# Tuning an antibody interface against a PEP-CTERM protein

The target was the PEP-CTERM protein-sorting domain-containing protein from Oxalicibacterium flavum: MILAGVLAVSCVGAYAANYDVDLGSPSPNGTYSGVFGGTQSVAGAFEDTFTFTPAVSGWALGSLITTSLNAYDDIEFTSATLNGVPFSFGNQGGGQYGFTTVSFLEGPLVIKVFGIAGPALAVGSAMAAAYSGTLSISAVPEPETYAMMLAGLGVFGFMARRRRKNEEREKEGAEPAMA

The starting antibody Fv, numbered sequentially along each chain, was: VH: DVQLQESGPSLVKPSQTLSLTCSVTGDSISSGVWSWIRKFPGNRLEYMGYVFLEDFTGYNPSLKSRISITRDTSKNQYYLDLNSVTTEDTATYYCANLQYGYWGQGTLVTVSA VL: DIVLTQSPATLSVTPGNSVSLSCRASQSVSKRLHWYQQKSHESPRLLIKYASKLASGIPSRFSGSGSGTDFTLSINSVETEDFGMYFCQQDFGQHWTFGGGTKLEIK

Folding the sequences together gives this model.
């Protein structure tokens, strides 16, 4: 599968690369799913940054996996974050995989990946390796604003109605100030 | 109005599987994080796990070998299966969506011979 | 696992006085610490989210503070309906956990 949204421009001698990833349209239940990835052509430390659009807030889960071709064309993750939430890494079949916890995050969502390309090679050696990941989001419309509006109107309506009923009962035993 | 309601047996024998259903009304479980929590005698709460998008789950490591949380979005229900129960699994079980503070009423499950 | 240690285990107070409940995390949870109240025969009720944000419908006598590992729930002028159990909960770590609880009881 060719990763959509990966920039065609390889950074020559890049220690850092920035990617914009389009999540596309949400599913009907307000969820987004994106695939992202990076490539490395020079051995050494790297930092890749993935910024996801649209800027959505919600419960988010990030994943990462290496796709090693051989012992030399390899990537080792050293750390990664999704809006500061760390990935926890494990090993599988000579490669690495990682996941974040599922966390409520405010957009824009940003994944930063730190690693070493070609750790068995001298720094600067030519090489070719890639990694990929996913971002899954159960988006919630600005929940403070929208949910507060709907819940507040409902709660205020119930409370106002109950207060009026209680005040009416109390006032049935009390005299109005003027006729 | 979002309501969560636990259902299932109140008595389970040791070594059996405890199976509970959470029925949700007023919101769709197809998004969000849907949890199971239990309260032991003595008022200790234990977070058991959750189900998320694409049926992704997160489980308490002390339960990982015995727990399964699944969902059926067409019925708007999600489920707890806890295998090989012992008397130490006696607790009140809650389904919950913690982001919004939604909890079911809880169901007491007693594990005894 | 991130362990949440609540203290004291029991707190006796005369209504009208103010109290503070402590929750200490074994490692940083940033601001992802939430407070719940549970009265007898009721389900837990969310009071404070993200350390300091008052949940919808909760009286302003409740407040929260802290970040990282040390968190406090404060109740200004405790009312009789406030007695019960209080739990902190974190959702920062890979596995979410609750504290052991503080019982707030009438003195």
């Amino acid at each position: 599968m060719i990763l959509a949204g990966v920039l065609a421009v390889s950074c020559v001698g890049a220690y850092a690369a920035n990617y914009d990833v389009d999540l596309g349209s949400p599913s009907p239940n307000g969820t987004y799913s994106g695939v992202f990835g990076g490539t490395q052509s020079v051995a050494g430390a790297f930092e890749d940054t993935f910024t996801f659009t649209p800027a959505v807030s919600g419960w988010a889960l990030g994943s990462l996996i290496t796709t090693s071709l051989n012992a030399y064309d390899d990537i080792e993750f050293t750390s990664a974050t999704l809006n500061g939430v760390p990935f926890s890494f494990g090993n599988q079949g000579g490669g690495q995989y990682g996941f974040t916890t599922v966390s409520f995050l405010e957009g824009p969502l940003v994944i930063k990946v730190f690693g070493i390309a070609g750790p068995a090679l001298a720094v600067g050696s030519a090489m070719a390796a890639a990694y990929s990941g996913t971002l899954s989001i159960s988006a919630v419309p600005e929940p403070e604003t929208y949910a507060m509006m709907l819940a507040g109107l409902g709660v205020f309506g119930f409370m106002a109605r109950r207060r009026r009923k209680n005040e009416e009962r109390e006032k049935e035993g009390a005299e109005p100030a003027m006729a | 109005d979002v309501q969560l309601q636990e259902s299932g047996p109140s008595l389970v024998k040791p070594s059996q599987t405890l199976s509970l259903t959470c029925s949700v009304t007023g919101d769709s479980i197809s998004s969000g994080v849907w949890s199971w929590i239990r309260k032991f005698p003595g008022n200790r709460l234990e977070y058991m796990g959750y189900v998320f998008l694409e049926d992704f789950t997160g489980y308490n490591p002390s339960l990982k070998s015995r727990i399964s949380i699944t969902r059926d979005t067409s019925k708007n229900q999600y489920y707890l299966d806890l295998n090989s129960v012992t008397t130490e699994d006696t607790a009140t079980y809650y389904c919950a969506n913690l982001q919004y503070g939604y909890w079911g009423q809880g169901t007491l499950v007693t594990v005894s011979a | 696992d991130i362990v949440l240690t609540q203290s004291p285990a029991t707190l006796s107070v005369t209504p009208g006085n103010s109290v503070s409940l402590s929750c200490r995390a074994s490692q940083s949870v940033s601001k992802r610490l939430h407070w719940y109240q549970q009265k007898s025969h009721e389900s837990p009720r969310l009071l404070i989210k993200y350390a300091s944000k008052l949940a919808s419908g909760i009286p302003s006598r409740f407040s929260g503070s802290g970040s990282g590992t040390d968190f406090t729930l404060s109740i200004n002028s405790v009312e009789t309906e406030d007695f019960g159990m209080y739990f902190c909960q974190q959702d920062f770590g890979q596995h979410w956990t609750f504290g052991g609880g503080t019982k707030l009881e009438i003195k």

All structures here were modelled, and all effects on binding were predicted from them rather than measured.

## The heavy loops and their neighbours

The first variant changed heavy tyrosine 100 to leucine, and its engagement with the target likely faded. In CDR-H3, Tyr100 had only grazed target Val140, and leucine found no lasting partner. The light chain gained contacts, including a salt bridge to target Glu106, but the heavy chain lost others with target Asn29, Ile137 and Phe99. The cost may therefore have been indirect.

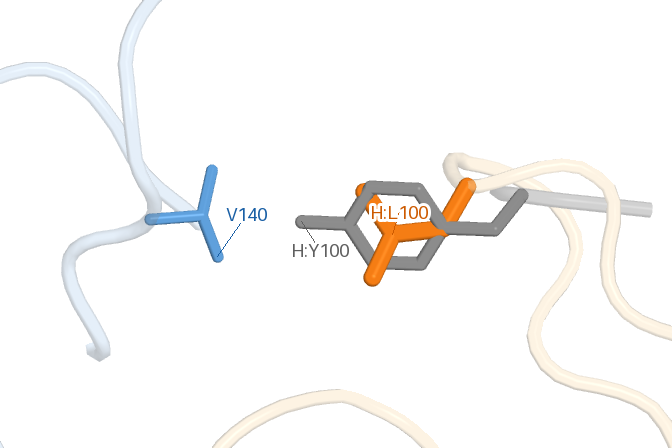
Heavy tyrosine 100 to leucine near target Val140, with the old side chain gray, the new one orange and the target blue. Here and below, any dashes link polar atoms that lie close in one sampled model; a bond that most other predictions lack is treated as absent in the text.

Next came heavy serine 30 to histidine, heavy glutamine 99 to alanine and light glutamine 94 to tyrosine. Relative to the running best, still the starting design, this variant probably bound far worse. Heavy Ser30 had hydrogen-bonded to target Asn29, heavy Gln99 had bonded to target Trp59 and lain against it and Phe104, and light Gln94 had scarcely reached the target. Alanine cannot replace glutamine's reach or hydrogen bonding, but the variant could not be placed reliably, and no single change could be blamed.

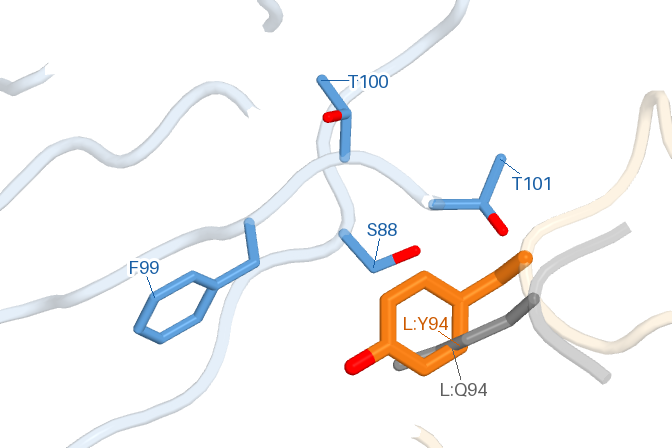
Light glutamine 94 to tyrosine, with target Ser88, Phe99, Thr100 and Thr101.

Changing heavy leucine 53 to aspartate was expected to lower affinity sharply. This CDR-H2 leucine had rested on target strand residues Thr31, Ser136, Ile137 and Ser138, whereas the variant gave no trustworthy pose. Aspartate probably sacrificed nonpolar packing while adding a charge that was costly to remove from water.

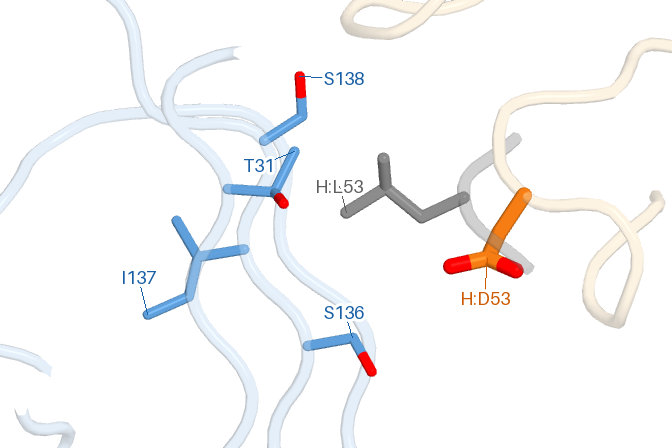
Heavy leucine 53 to aspartate, overlaid on the earlier pose beside target Thr31, Ser136, Ile137 and Ser138.

For heavy glycine 58 to asparagine, the predicted verdict was beneficial, making it the running best. Neither residue kept a contact with the target, but the pose shifted. Heavy Tyr50 gained a hydrogen bond to the backbone of target Val102, while light Gln94 settled against target Ser88 and bonded to the backbone of target Phe99. Replacing a flexible glycine may have adjusted CDR-H2 and helped other residues line up.

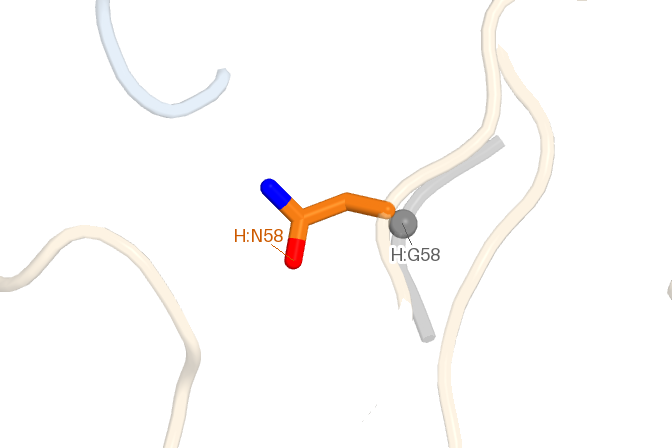
Heavy glycine 58 to asparagine, with no target residue close enough to draw.

## Around target Asn29 and Trp59

With heavy Asn58 carried forward, heavy serine 30 to tyrosine was paired with light glutamine 94 to leucine. Engagement likely remained steady, and the pair was not kept. Heavy Tyr30 traded hydrogen bonds with target Asn29 for packing. Light Leu94 preserved contacts with target Ser88 and Thr101 but, lacking an amide side chain, lost the bond to target Phe99. In the shifted pose, new packing may have offset the lost bonds.

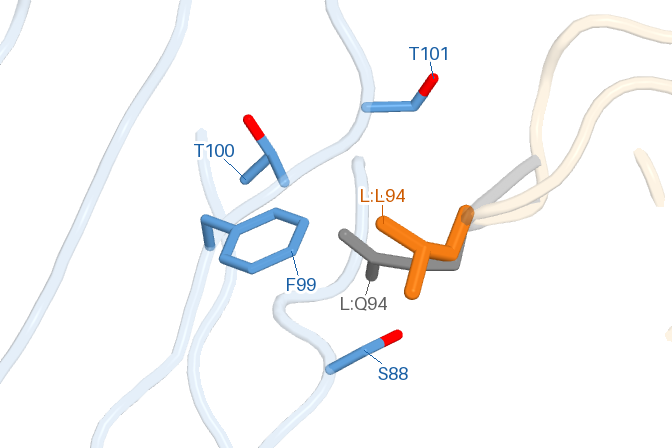
Light glutamine 94 to leucine near target Ser88, Phe99, Thr100 and Thr101, with the old binder overlaid on the new pose.

Relative to the running best, heavy valine 33 to leucine probably bound much worse. The CDR-H1 valine had sat against target Trp59, and with leucine no dependable arrangement emerged. Both residues are hydrophobic, so shape was the likely problem: leucine is longer and branches farther from the backbone.

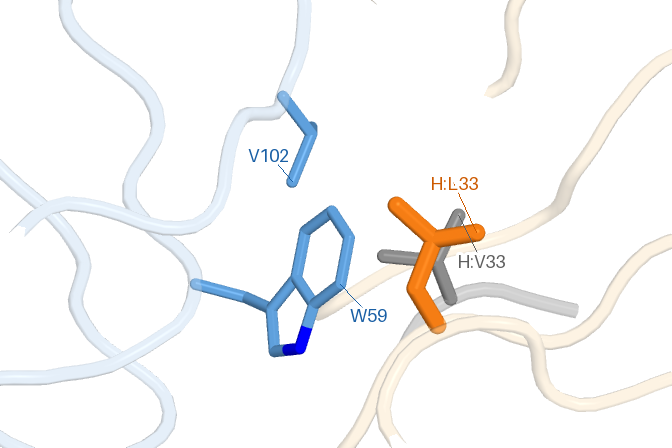
Heavy valine 33 to leucine, with target Trp59 and Val102.

Together, heavy serine 30 to histidine and heavy leucine 53 to tyrosine were expected to lower affinity. Histidine still hydrogen-bonded to target Asn29, although the backbone bond disappeared. Tyrosine retained target Thr31 and Ser136 but lost Ile137 and Ser138, suggesting that its ring fitted the strands less well. The shifted pose added salt bridges from light Lys49 to target Glu142 and Glu144, apparently too little to compensate.

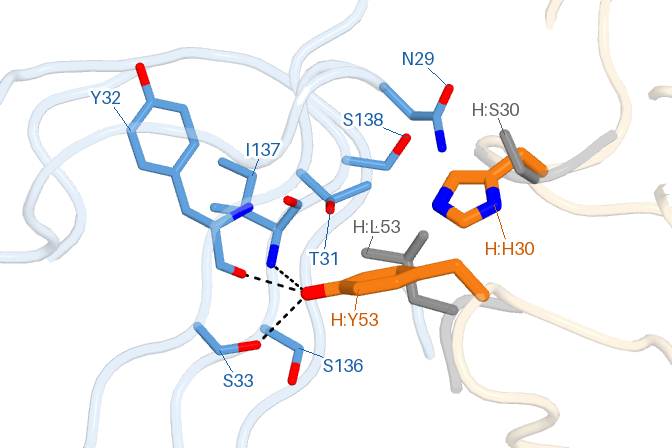
Heavy leucine 53 to tyrosine and serine 30 to histidine, with target residues including Asn29, Thr31, Ser136, Ile137 and Ser138.

## Along target Thr101 to Phe104

The computed verdict on heavy tyrosine 50 to phenylalanine plus heavy phenylalanine 52 to leucine was strongly detrimental. Heavy Tyr50 had touched target Val102 and bonded to its backbone, while heavy Phe52 had nestled among target Trp59, Leu61, Val102 and Ser138. The variant's placement was uncertain. It lacked both a hydroxyl and a broad aromatic face, and either loss could have mattered.

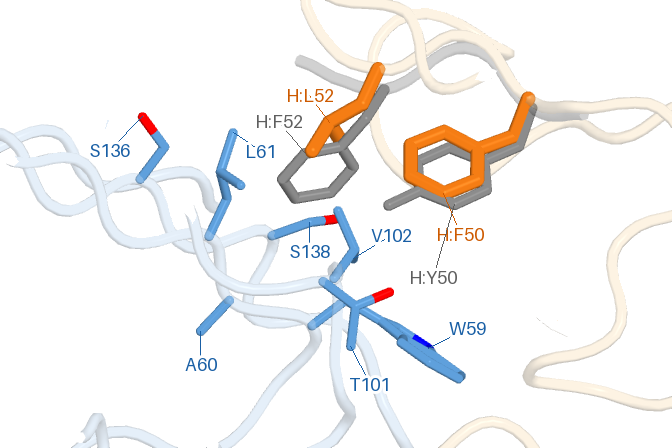
Heavy tyrosine 50 to phenylalanine and phenylalanine 52 to leucine, overlaid on the earlier pose near target Trp59, Leu61, Val102 and Ser138.

Another variant combined heavy serine 30 to threonine, heavy glutamine 99 to phenylalanine and light arginine 32 to tyrosine. Its engagement likely weakened. Heavy Thr30 kept the bonds to target Asn29, and light Tyr32 kept the bond to the backbone of target Phe104. Heavy Phe99 lay against target Trp59 and Phe104 but lost glutamine's hydrogen bond to that tryptophan. With the pose also shifting, these modest differences did not clearly explain the decline.

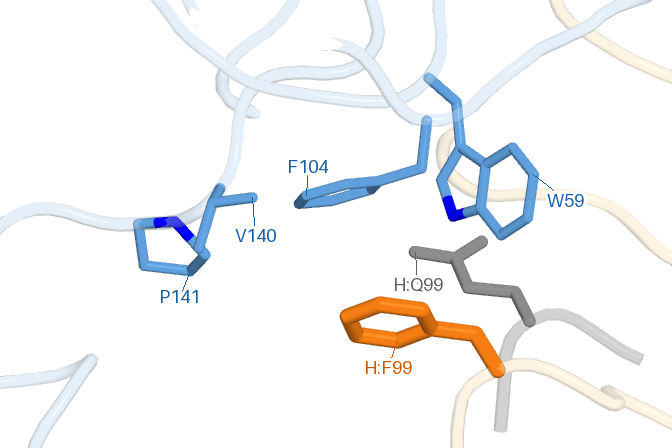
Heavy glutamine 99 to phenylalanine, with target Trp59, Phe104, Val140 and Pro141.

Compared with the running best, heavy valine 33 to isoleucine with heavy tyrosine 50 to valine probably bound far worse. The original residues had met target Trp59 and Val102 respectively, and the replacements yielded no convincing complex. Isoleucine may have crowded the tryptophan, or valine may have been a poor substitute for tyrosine's ring and hydroxyl.

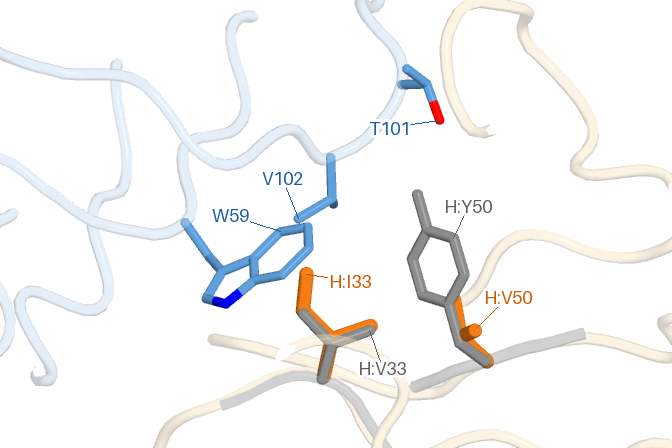
Heavy valine 33 to isoleucine and tyrosine 50 to valine, overlaid on the earlier pose beside target Trp59, Thr101 and Val102.

## The light loops and their neighbours

Light glutamine 94 to leucine and light tryptophan 96 to tyrosine, both in CDR-L3, were expected to raise affinity, and both entered the running best. Light Trp96 had leaned on target Trp59 and bonded to target Thr101. The smaller tyrosine instead rested on that threonine and bonded to the backbone of target Val102. Light Leu94 again gave up the bond to target Phe99.

As the pose shifted, light Arg32 reached target Val85 and the backbone of light Asp91 bonded to target Ser103, while heavy Gln99 lost its bond to target Trp59. Light Leu94 had earlier appeared in a neutral pair, which hinted at a role for light Tyr96, but neither was tested alone.

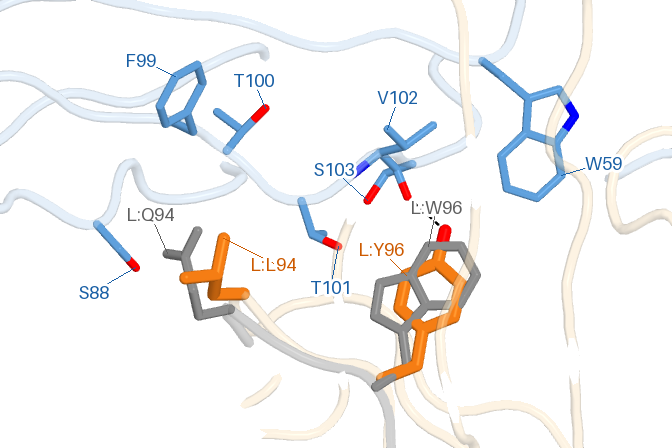
Light glutamine 94 to leucine and tryptophan 96 to tyrosine near target Trp59, Ser88 and Phe99 through Ser103, with the old binder overlaid on the new pose.

For heavy serine 31 to tyrosine, heavy leucine 53 to glutamine and light arginine 32 to tryptophan, the predicted verdict was severely detrimental. The antibody adopted a different pose. Heavy position 31 went from brushing target Asn29, Thr31 and Ser138 to brushing Glu168. Heavy Gln53 left leucine's strand patch and bonded to target Thr39, while light Trp32 moved from target Val85 and Phe104 to Ser68, Asn70, Ala71 and Gly94. Added bulk or the missing leucine may have disfavored the original fit.

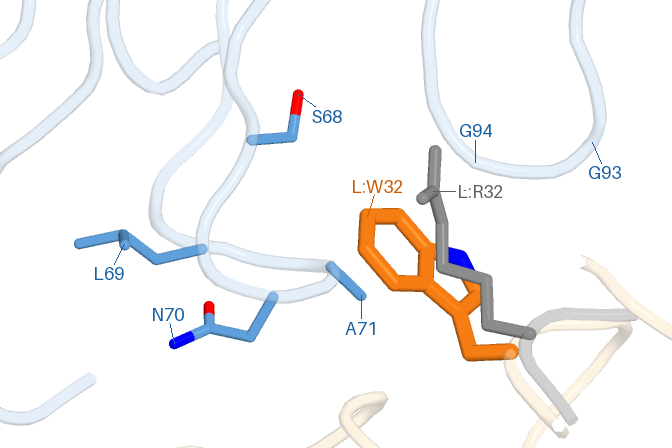
Light arginine 32 to tryptophan near target Ser68, Asn70, Ala71 and Gly94, with the old binder overlaid on the new pose.

With heavy serine 30 to tyrosine, heavy tyrosine 100 to proline and light arginine 32 to phenylalanine, engagement likely intensified greatly, and this variant became the running best. Heavy Ser30 had by then only skimmed target Asn29, whereas tyrosine lay against both Asn29 and Thr31. Light Phe32 surrendered arginine's bond to target Phe104 but met target Val85, Ser103 and Leu105. The shifted pose also brought light Phe92 onto target Gly84 and Val85.

Covering this largely nonpolar patch with aromatic rings plausibly helped. Heavy position 100 had no stable target contact before or after, although proline could have reshaped its loop. The credit belonged to the combination.

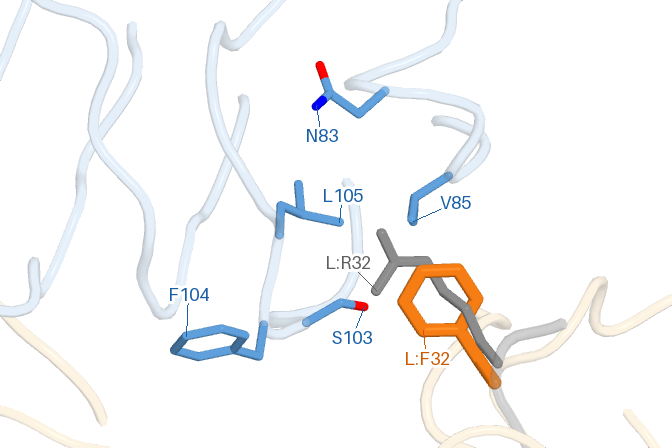
Light arginine 32 to phenylalanine, with target Asn83, Val85, Ser103, Phe104 and Leu105.

Against that running best, heavy phenylalanine 52 to leucine with light tyrosine 96 to phenylalanine probably bound far worse. The changes removed the ring that had met target Trp59, Leu61, Val102 and Ser138, along with the hydroxyl that presumably bonded to the backbone of target Val102. No reliable pose remained. Both variants containing heavy Leu52 fared very badly, but each also lost a tyrosine hydroxyl, leaving the causes entangled.

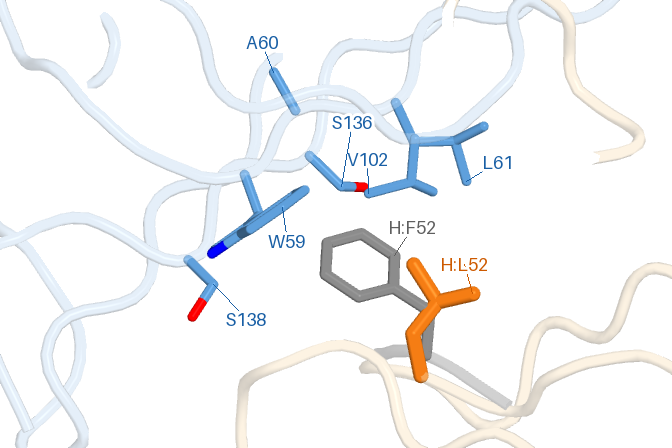
Heavy phenylalanine 52 to leucine, overlaid on the earlier pose near target Trp59, Leu61, Val102 and Ser138.

## The whole interface

The best design carried heavy Tyr30, Asn58 and Pro100 with light Phe32, Leu94 and Tyr96, and was predicted to bind far better than the start. Its sequence was: VH: DVQLQESGPSLVKPSQTLSLTCSVTGDSIYSGVWSWIRKFPGNRLEYMGYVFLEDFTNYNPSLKSRISITRDTSKNQYYLDLNSVTTEDTATYYCANLQPGYWGQGTLVTVSA VL: DIVLTQSPATLSVTPGNSVSLSCRASQSVSKFLHWYQQKSHESPRLLIKYASKLASGIPSRFSGSGSGTDFTLSINSVETEDFGMYFCQQDFGLHYTFGGGTKLEIK

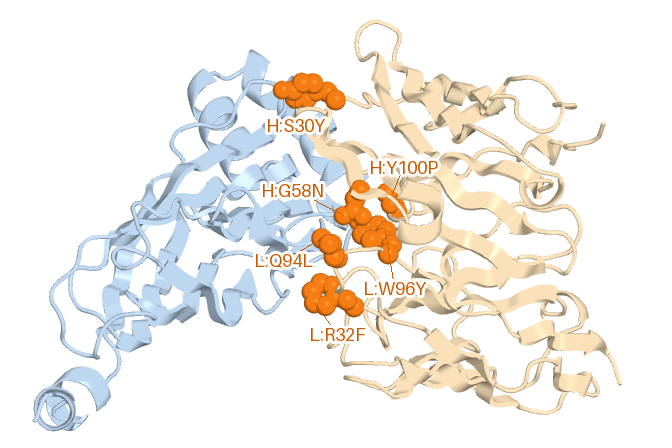
The final complex, with the target pale blue, the binder pale orange and side chains that differ from the start as orange spheres.

The predictions favored a closely fitted hydrophobic centre over target Trp59, Leu61 and Val102, built from compact heavy Val33 and aromatic heavy Phe52 and Phe56, though the last was never varied. Tyrosines at heavy 50 and light 96 combined packing with hydrogen bonds to the backbone of target Val102. On one flank, heavy Leu53 and Tyr30 covered the area around target Thr31. On the other, light Phe32 and Phe92 covered the area around target Val85. Heavy Asn58 appeared to help without a steady contact of its own.

The predictions argued against lengthening heavy Val33, putting a negative charge at heavy 53 or placing leucine at heavy 100. With less certainty, because the changes came in groups, they also disfavored polar or bulky replacements for heavy Leu53, losing the ring of heavy Phe52, and stripping the hydroxyl from heavy Tyr50 or light Tyr96.